The binder, a nanobody, covers a mostly helical surface of 12990_t:CDS:1, a protein from Ambispora gerdemannii. Two helical stretches present a mix of hydrophobic and charged side chains, bordered by an acidic loop. All structures and changes in binding described here come from computer prediction, not from the lab.

Target sequence: MPEQSVTPSNSVYDAQHEEIDIFLESIKNKPILEQKQKLGDRLFPKVKATVKSLGMKAQASKVTIILLDTDDLRELAHSMNDPDRFKVKVEAAVAKIATGSIAAK

Starting nanobody sequence: DVQLVESGGGVVQPGGSLRLSCVASGYTFGIYAMGWYRQAPGKEREKVAHITIGGRTDYADSAKGRFTISRDESKNTVYLQMNSLRPEDTAAYYCRADVLLRRRAYWGQGTLVTVSS

A model of the two together, with the target as the first chain:
């Protein structure tokens, strides 16, 4: 695996995504609800920071559980290291709360 | 805390139908999923169906094709439509709500379903 050293500009990006893959591997044999709980623990502080930085009026816990309602936990987990993609996901989840398609009256 | 109140149980003949309701109150903003479990006398409680905040459903094999879980637009109430009921469906039916980020599950008091002639 020595060839990975020839692209140092991508080394932080590759290491961050490799850590996510190791995390996902560590939870893959757990019940799906537990997998979502553990990913949720990682997501929550990032969601909270993102909601705050965008000046949004949404509860981070609600946004987080909306994000976790997906068949593709791998894509969600990796989005944590892609700020533009993560921001779009948070905005979409907040919009669902605001339009009432998820939130009750 | 989340409070759950079930209703709609009763006595019905084989082949009949019942619609169970579960109303959630309290900390409902944190509910990730709601669902139905049942427990027949002398048996362990088993999952019947659940529905997530986004409307995704999952059913036990024994329920597929006969039972339908749904929620109203408010998502504070979930329903279990039970069709083609059989004597082996006789059980206490319990509503469960999962508050994922607090790692907490809440249960209702149960509603009785008896299928007999």

Residues are numbered sequentially along each chain, without an antibody numbering scheme. Each mutant carries one substitution in the binder and is compared with the baseline, the best design so far.

## Mutant 1: L100P

The first substitution is L100P, and the resulting nanobody is predicted to bind far more loosely than the baseline. L100, in CDR3, packs against target L33, K36, Q37 and L68, whereas the mutant cannot be placed reliably on the target. Proline has a shorter reach and restricts the backbone, so it may distort the loop.

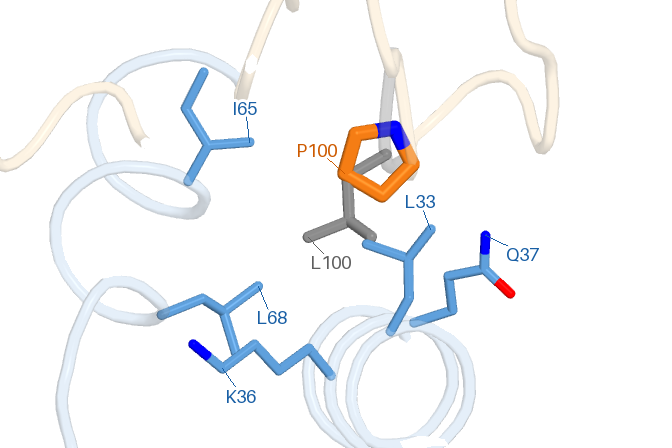
L100P overlaid on the baseline pose near target L33, K36, Q37 and L68, with the old side chain gray, the new one orange and target residues blue. These views use one predicted model apiece and draw its polar contacts as dashes; the description keeps to bonds found in a majority of the models.

## Mutant 2: R96K

The modeled complex suggests that R96K loosens binding. R96, at the base of CDR3, only grazes target L33, and the lysine mutant's position on the target is uncertain. That faint contact does not explain the loss, though arginine may help support the loop.

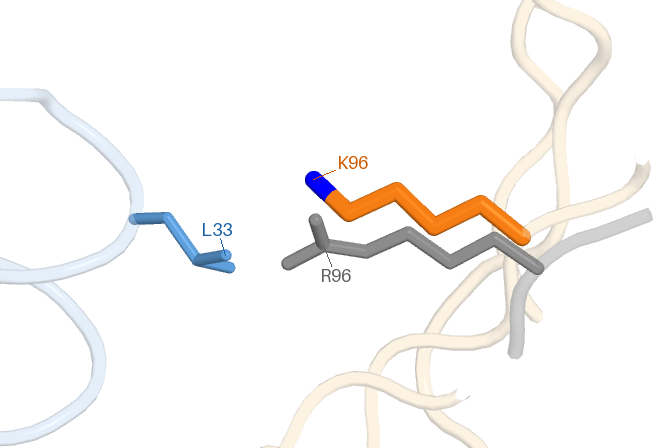
R96K beside target L33.

## Mutant 3: L101Y

With L101Y, predicted binding appears greatly diminished. L101, in CDR3, nestles against target G40, S61, T64 and I65, bridging both helical stretches. No dependable pose emerges with tyrosine, whose ring and hydroxyl are probably too much for a hollow lined by such small residues.

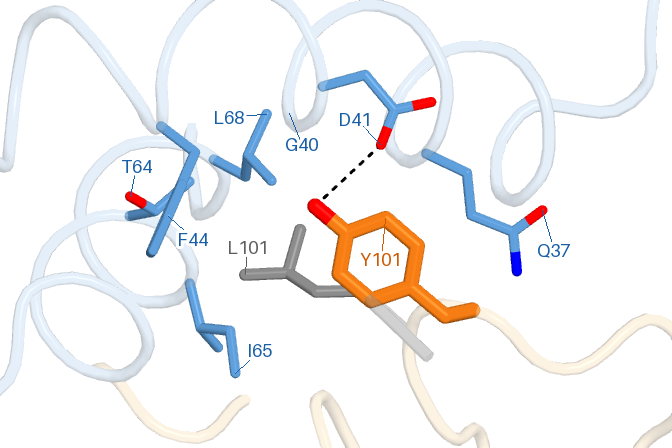
L101Y with target residues including G40, F44, T64 and I65.

## Mutant 4: L100I

For predicted binding, L100I is beneficial. Isoleucine keeps leucine's packing against target K36 and Q37 but gives up L33 and L68, so the contacts alone do not account for the gain. Its branch next to the backbone may steady CDR3 while preserving a hydrophobic side chain of the same size. L100I joins the baseline.

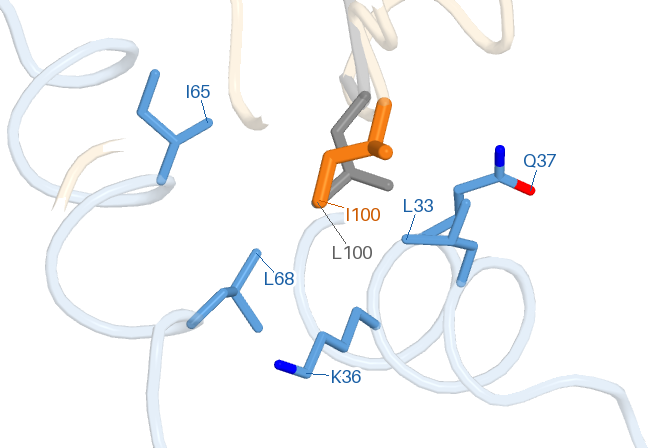
L100I with target L33, K36, Q37, I65 and L68.

## Mutant 5: L101F

Next comes L101F, giving a nanobody expected to bind more loosely than the baseline. Phenylalanine still touches target S61 and T64 and reaches F44, but loses G40 and I65.

Its neighbors adjust: the backbones of binder V99 and R102 hydrogen-bond to target Q37, and I100 meets target I65. In CDR1, however, F29 stops packing on target K62, and Y32 on target L33 and L68. The ring seems to fit only at the expense of packing elsewhere, and leucine stays.

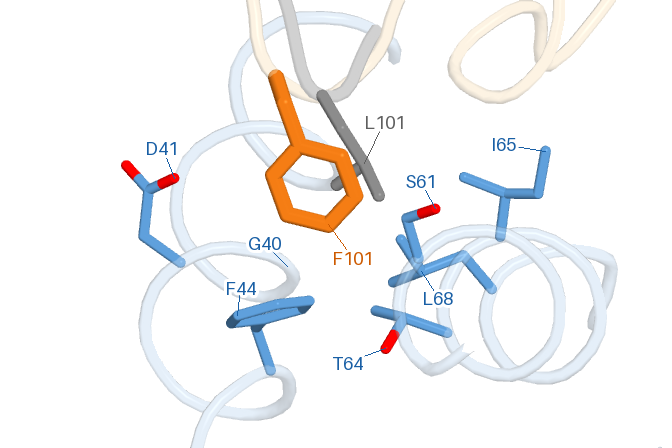
L101F with target residues including G40, F44, S61, T64 and I65.

## Mutant 6: R56S

Modeling indicates that R56S loosens binding sharply. R56, in CDR2, forms salt bridges with D69 and D71 of the target's acidic loop. Serine, short and uncharged, merely brushes D69. Binder T52 also loses its packing on target D69, and R103 on target Q37. The lost charge pairing is the likeliest cause.

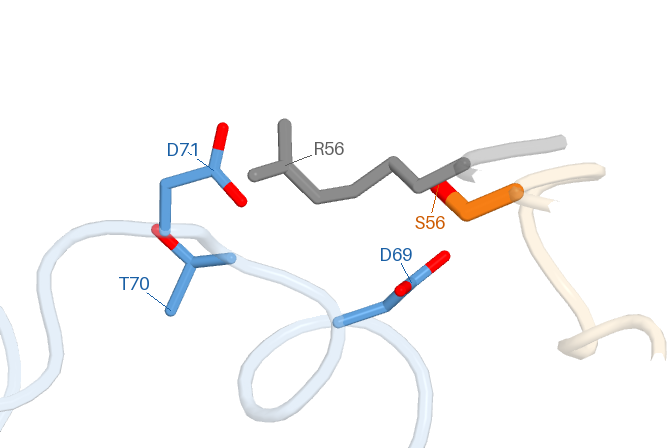
R56S beside target D69, T70 and D71.

## Mutant 7: L101K

In the presence of L101K, computed binding appears much weaker. Leucine's fit against target G40, S61, T64 and I65 gives way to an unreliable pose. Lysine would bring a charge into a snug, uncharged site. Together with the two aromatic mutants, this suggests that the site prefers a compact hydrophobic side chain.

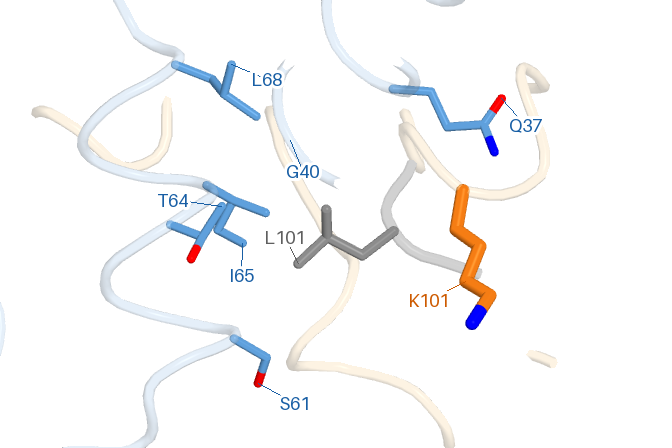
L101K with target residues including G40, S61, T64 and I65.

## Mutant 8: T52R

T52R is predicted to be strongly detrimental. T52, in CDR2, packs against target D69 and hydrogen-bonds to it, while the arginine mutant yields no trustworthy complex. A positive charge might seem suited to an acidic loop, but arginine probably lacks room here and may crowd binder R56.

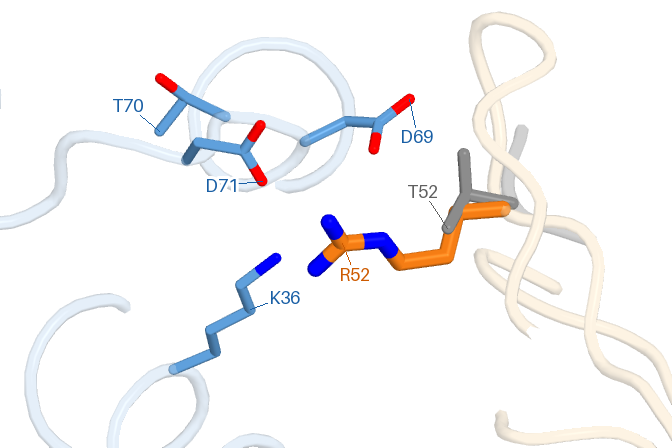
T52R overlaid on the baseline pose near target K36, D69, T70 and D71.

## Mutant 9: I53V

The substitution I53V produces a nanobody modeled to bind more tightly than the baseline. In CDR2, isoleucine packs against target K62, I65 and I66. Valine keeps both hydrophobic partners and trades K62 for D69.

Elsewhere, binder F29 reaches target K105, and framework residue E73 meets target I102. Removing one carbon may let the nanobody settle closer to the target's C-terminal loop. I53V is carried forward alongside L100I.

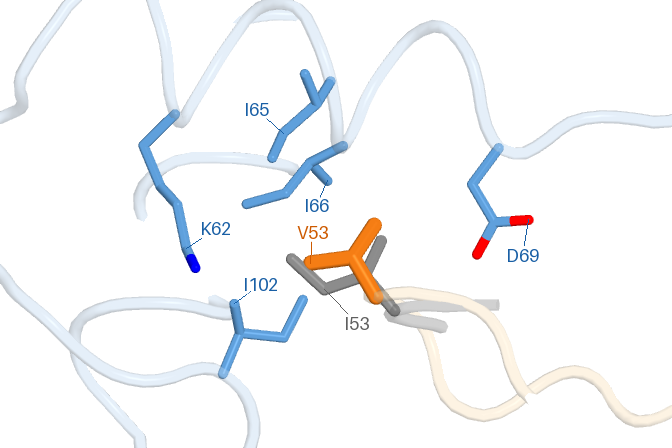
I53V with target K62, I65, I66, D69 and I102.

## Mutant 10: Y32F

The predicted complex suggests that Y32F weakens binding. In this baseline, Y32 of CDR1 packs against target L33, K36, L68 and D69, and hydrogen-bonds to K36 and D69. Phenylalanine retains that packing and adds I65, but both hydrogen bonds disappear. The hydroxyl therefore seems to matter beyond what the ring provides.

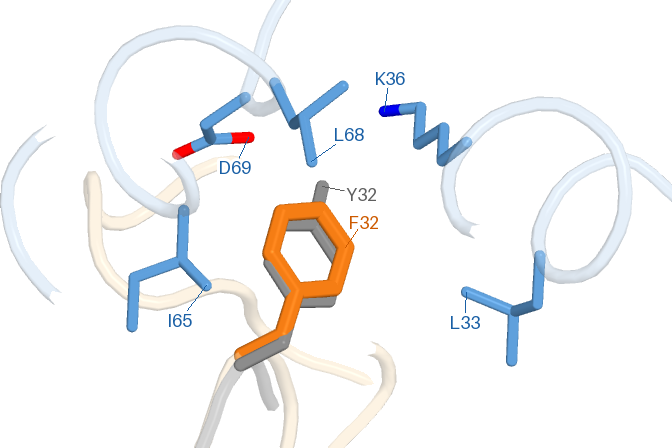
Y32F with target L33, K36, I65, L68 and D69.

## Mutant 11: F29L

With F29L, predicted binding appears essentially unaffected. F29, in CDR1, lies against target Q59, K62, A104 and K105, and its backbone hydrogen-bonds to K62. Leucine only skims Q59, K62 and I65. Since so much contact goes at little cost, this ring probably contributes less than its footprint implies. The baseline keeps F29.

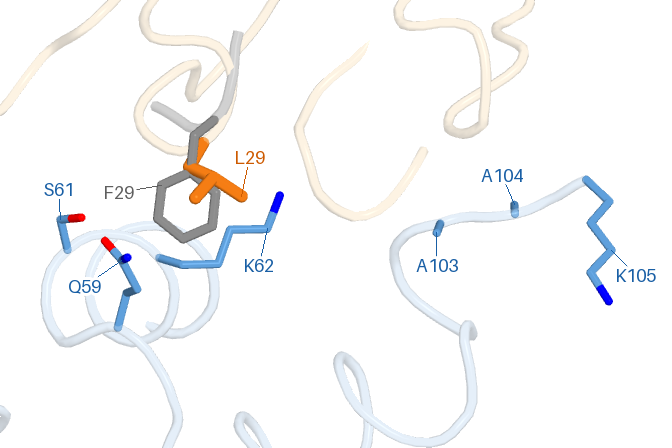
F29L with target residues including Q59, K62, A104 and K105.

## Mutant 12: I100W

As far as computed binding goes, I100W is highly detrimental. Isoleucine rests against target K36 and Q37, but with tryptophan the complex cannot be modeled with confidence. The double ring is probably too bulky for a position that accommodates leucine and isoleucine.

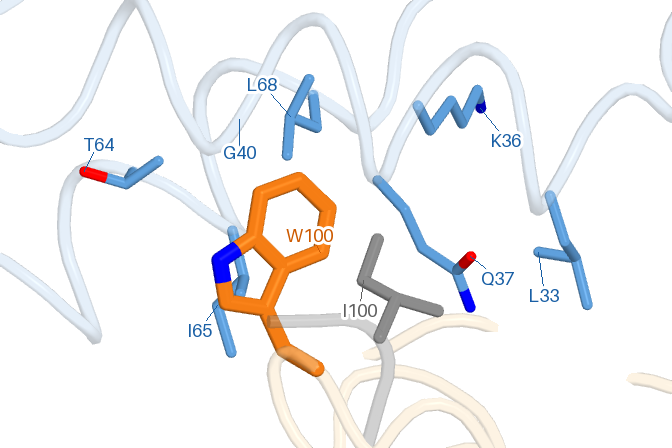
I100W overlaid on the baseline pose near target residues including L33, K36, Q37 and L68.

## Mutant 13: G54S

The G54S mutant is predicted to bind about as tightly as the baseline. G54, in CDR2, hydrogen-bonds to target D69 through its backbone. Serine keeps that bond and adds another, along with some packing, and binder R56 gains a bond to the D69 backbone. These additions may be offset by the cost of shedding water or losing glycine's flexibility. Glycine stays.

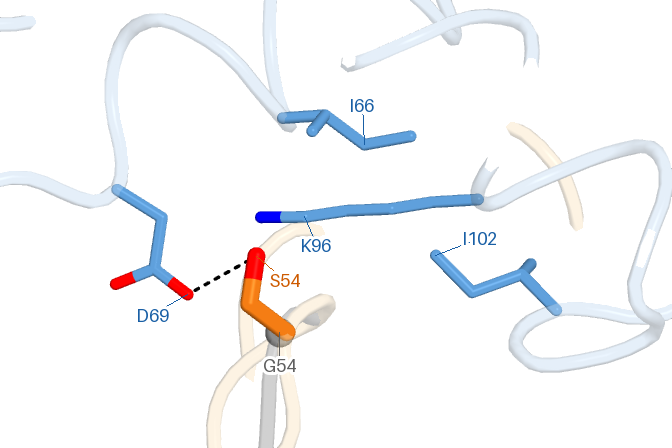
G54S with target I66, D69, K96 and I102.

## Mutant 14: G30D

The model suggests that G30D tightens binding. G30, in CDR1, has only a glancing contact with target I65, and aspartate lightly touches S61 and I65. Binder R56 gains a hydrogen bond to the backbone of target D69, but that also happened with G54S, without benefit. The contacts leave the gain unexplained, although replacing glycine might stiffen CDR1. G30D joins L100I and I53V in the baseline.

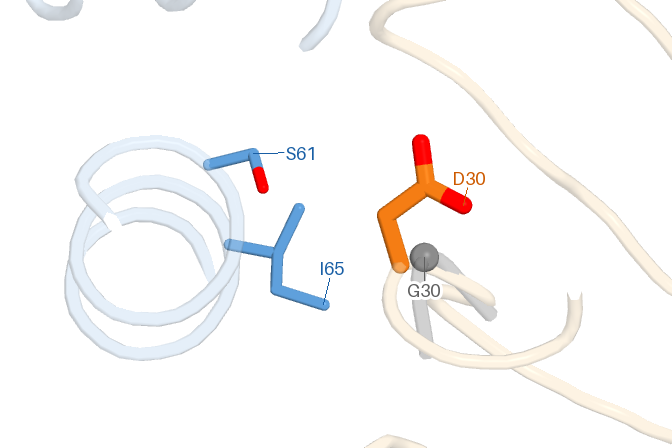
G30D beside target S61 and I65.

## Mutant 15: R103P

In the presence of R103P, modeled binding appears greatly reduced. R103, in CDR3, packs against target Q37 and forms a salt bridge with D41. Proline loses the bridge and hardly reaches Q37.

Binder Y32 and V99 gain hydrogen bonds to target D69 and Q37, respectively, and I100 meets target I65. Meanwhile, F29 loses its bond to target K62, and Y32 and R56 lose packing on target L33 and T70. Either the missing charge or proline's backbone constraint could be responsible.

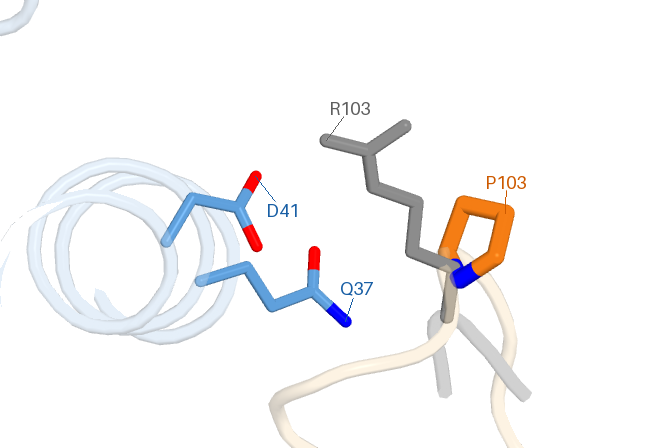
R103P beside target Q37 and D41.

## Mutant 16: Y32L

For expected binding, Y32L is severely detrimental. Tyrosine here spans target L33, K36, I65, L68 and D69, hydrogen-bonding to K36, while leucine retains only packing on K36.

The nanobody shifts. Although I100 picks up target I65, F29 loses its bond to target K62, T52 its packing on target D69, and V53 its packing on target I66. Taken with the milder loss from Y32F, this suggests that both ring and hydroxyl help seat the binder.

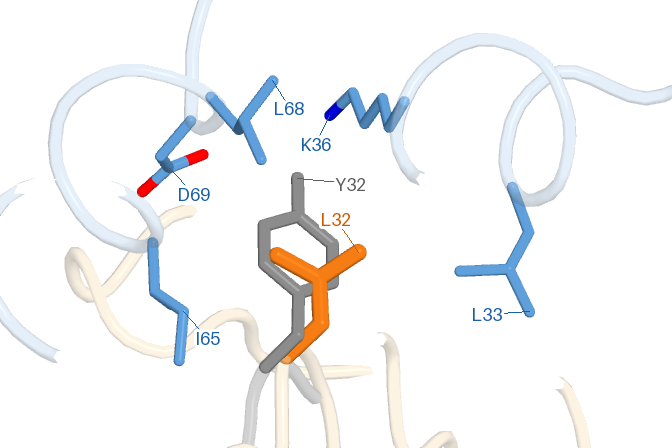
Y32L with target L33, K36, I65, L68 and D69.

## The resulting design

The best design combines G30D, I53V and L100I. It is predicted to bind far better than the starting nanobody, and its interface is modeled with confidence.

Final sequence: DVQLVESGGGVVQPGGSLRLSCVASGYTFDIYAMGWYRQAPGKEREKVAHITVGGRTDYADSAKGRFTISRDESKNTVYLQMNSLRPEDTAAYYCRADVILRRRAYWGQGTLVTVSS

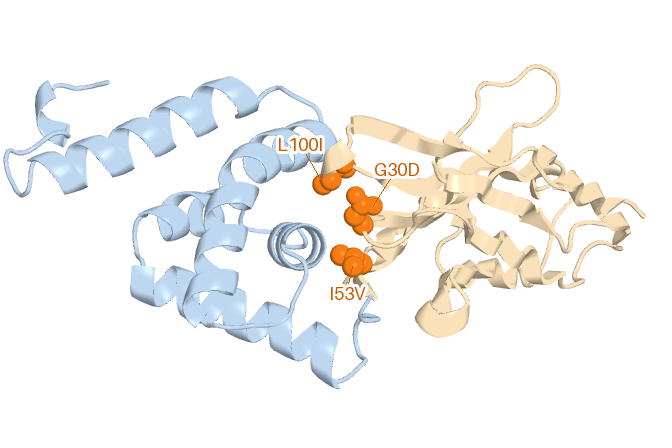
The whole complex, with the target pale blue, the binder pale orange and the side chains that differ from the start as orange spheres.

## What this target wants from a binder

On the helices, the predictions favor compact aliphatic side chains: binder I100 against target L33, K36 and Q37, L101 against G40, S61, T64 and I65, and V53 against I65 and I66. Binder position 32 does best with tyrosine, which combines broad packing with a hydrogen bond to target K36.

Around that center, they favor binder R56 paired with target D69 and D71, R103 paired with target D41, and a small hydrogen-bonding T52 beside target D69. Binder E73 also pairs with target K62, though its contribution is untested. Binder D30 and R96 are preferred for reasons the contacts do not reveal, while position 29 tolerates leucine and position 54 serine.

The predictions argue against proline at binder positions 100 and 103, large rings at 100 and 101, lysine at 101, arginine at 52, and stripping Y32 or R56 of their polar groups. Across this surface, they favor a close fit over simply adding contacts.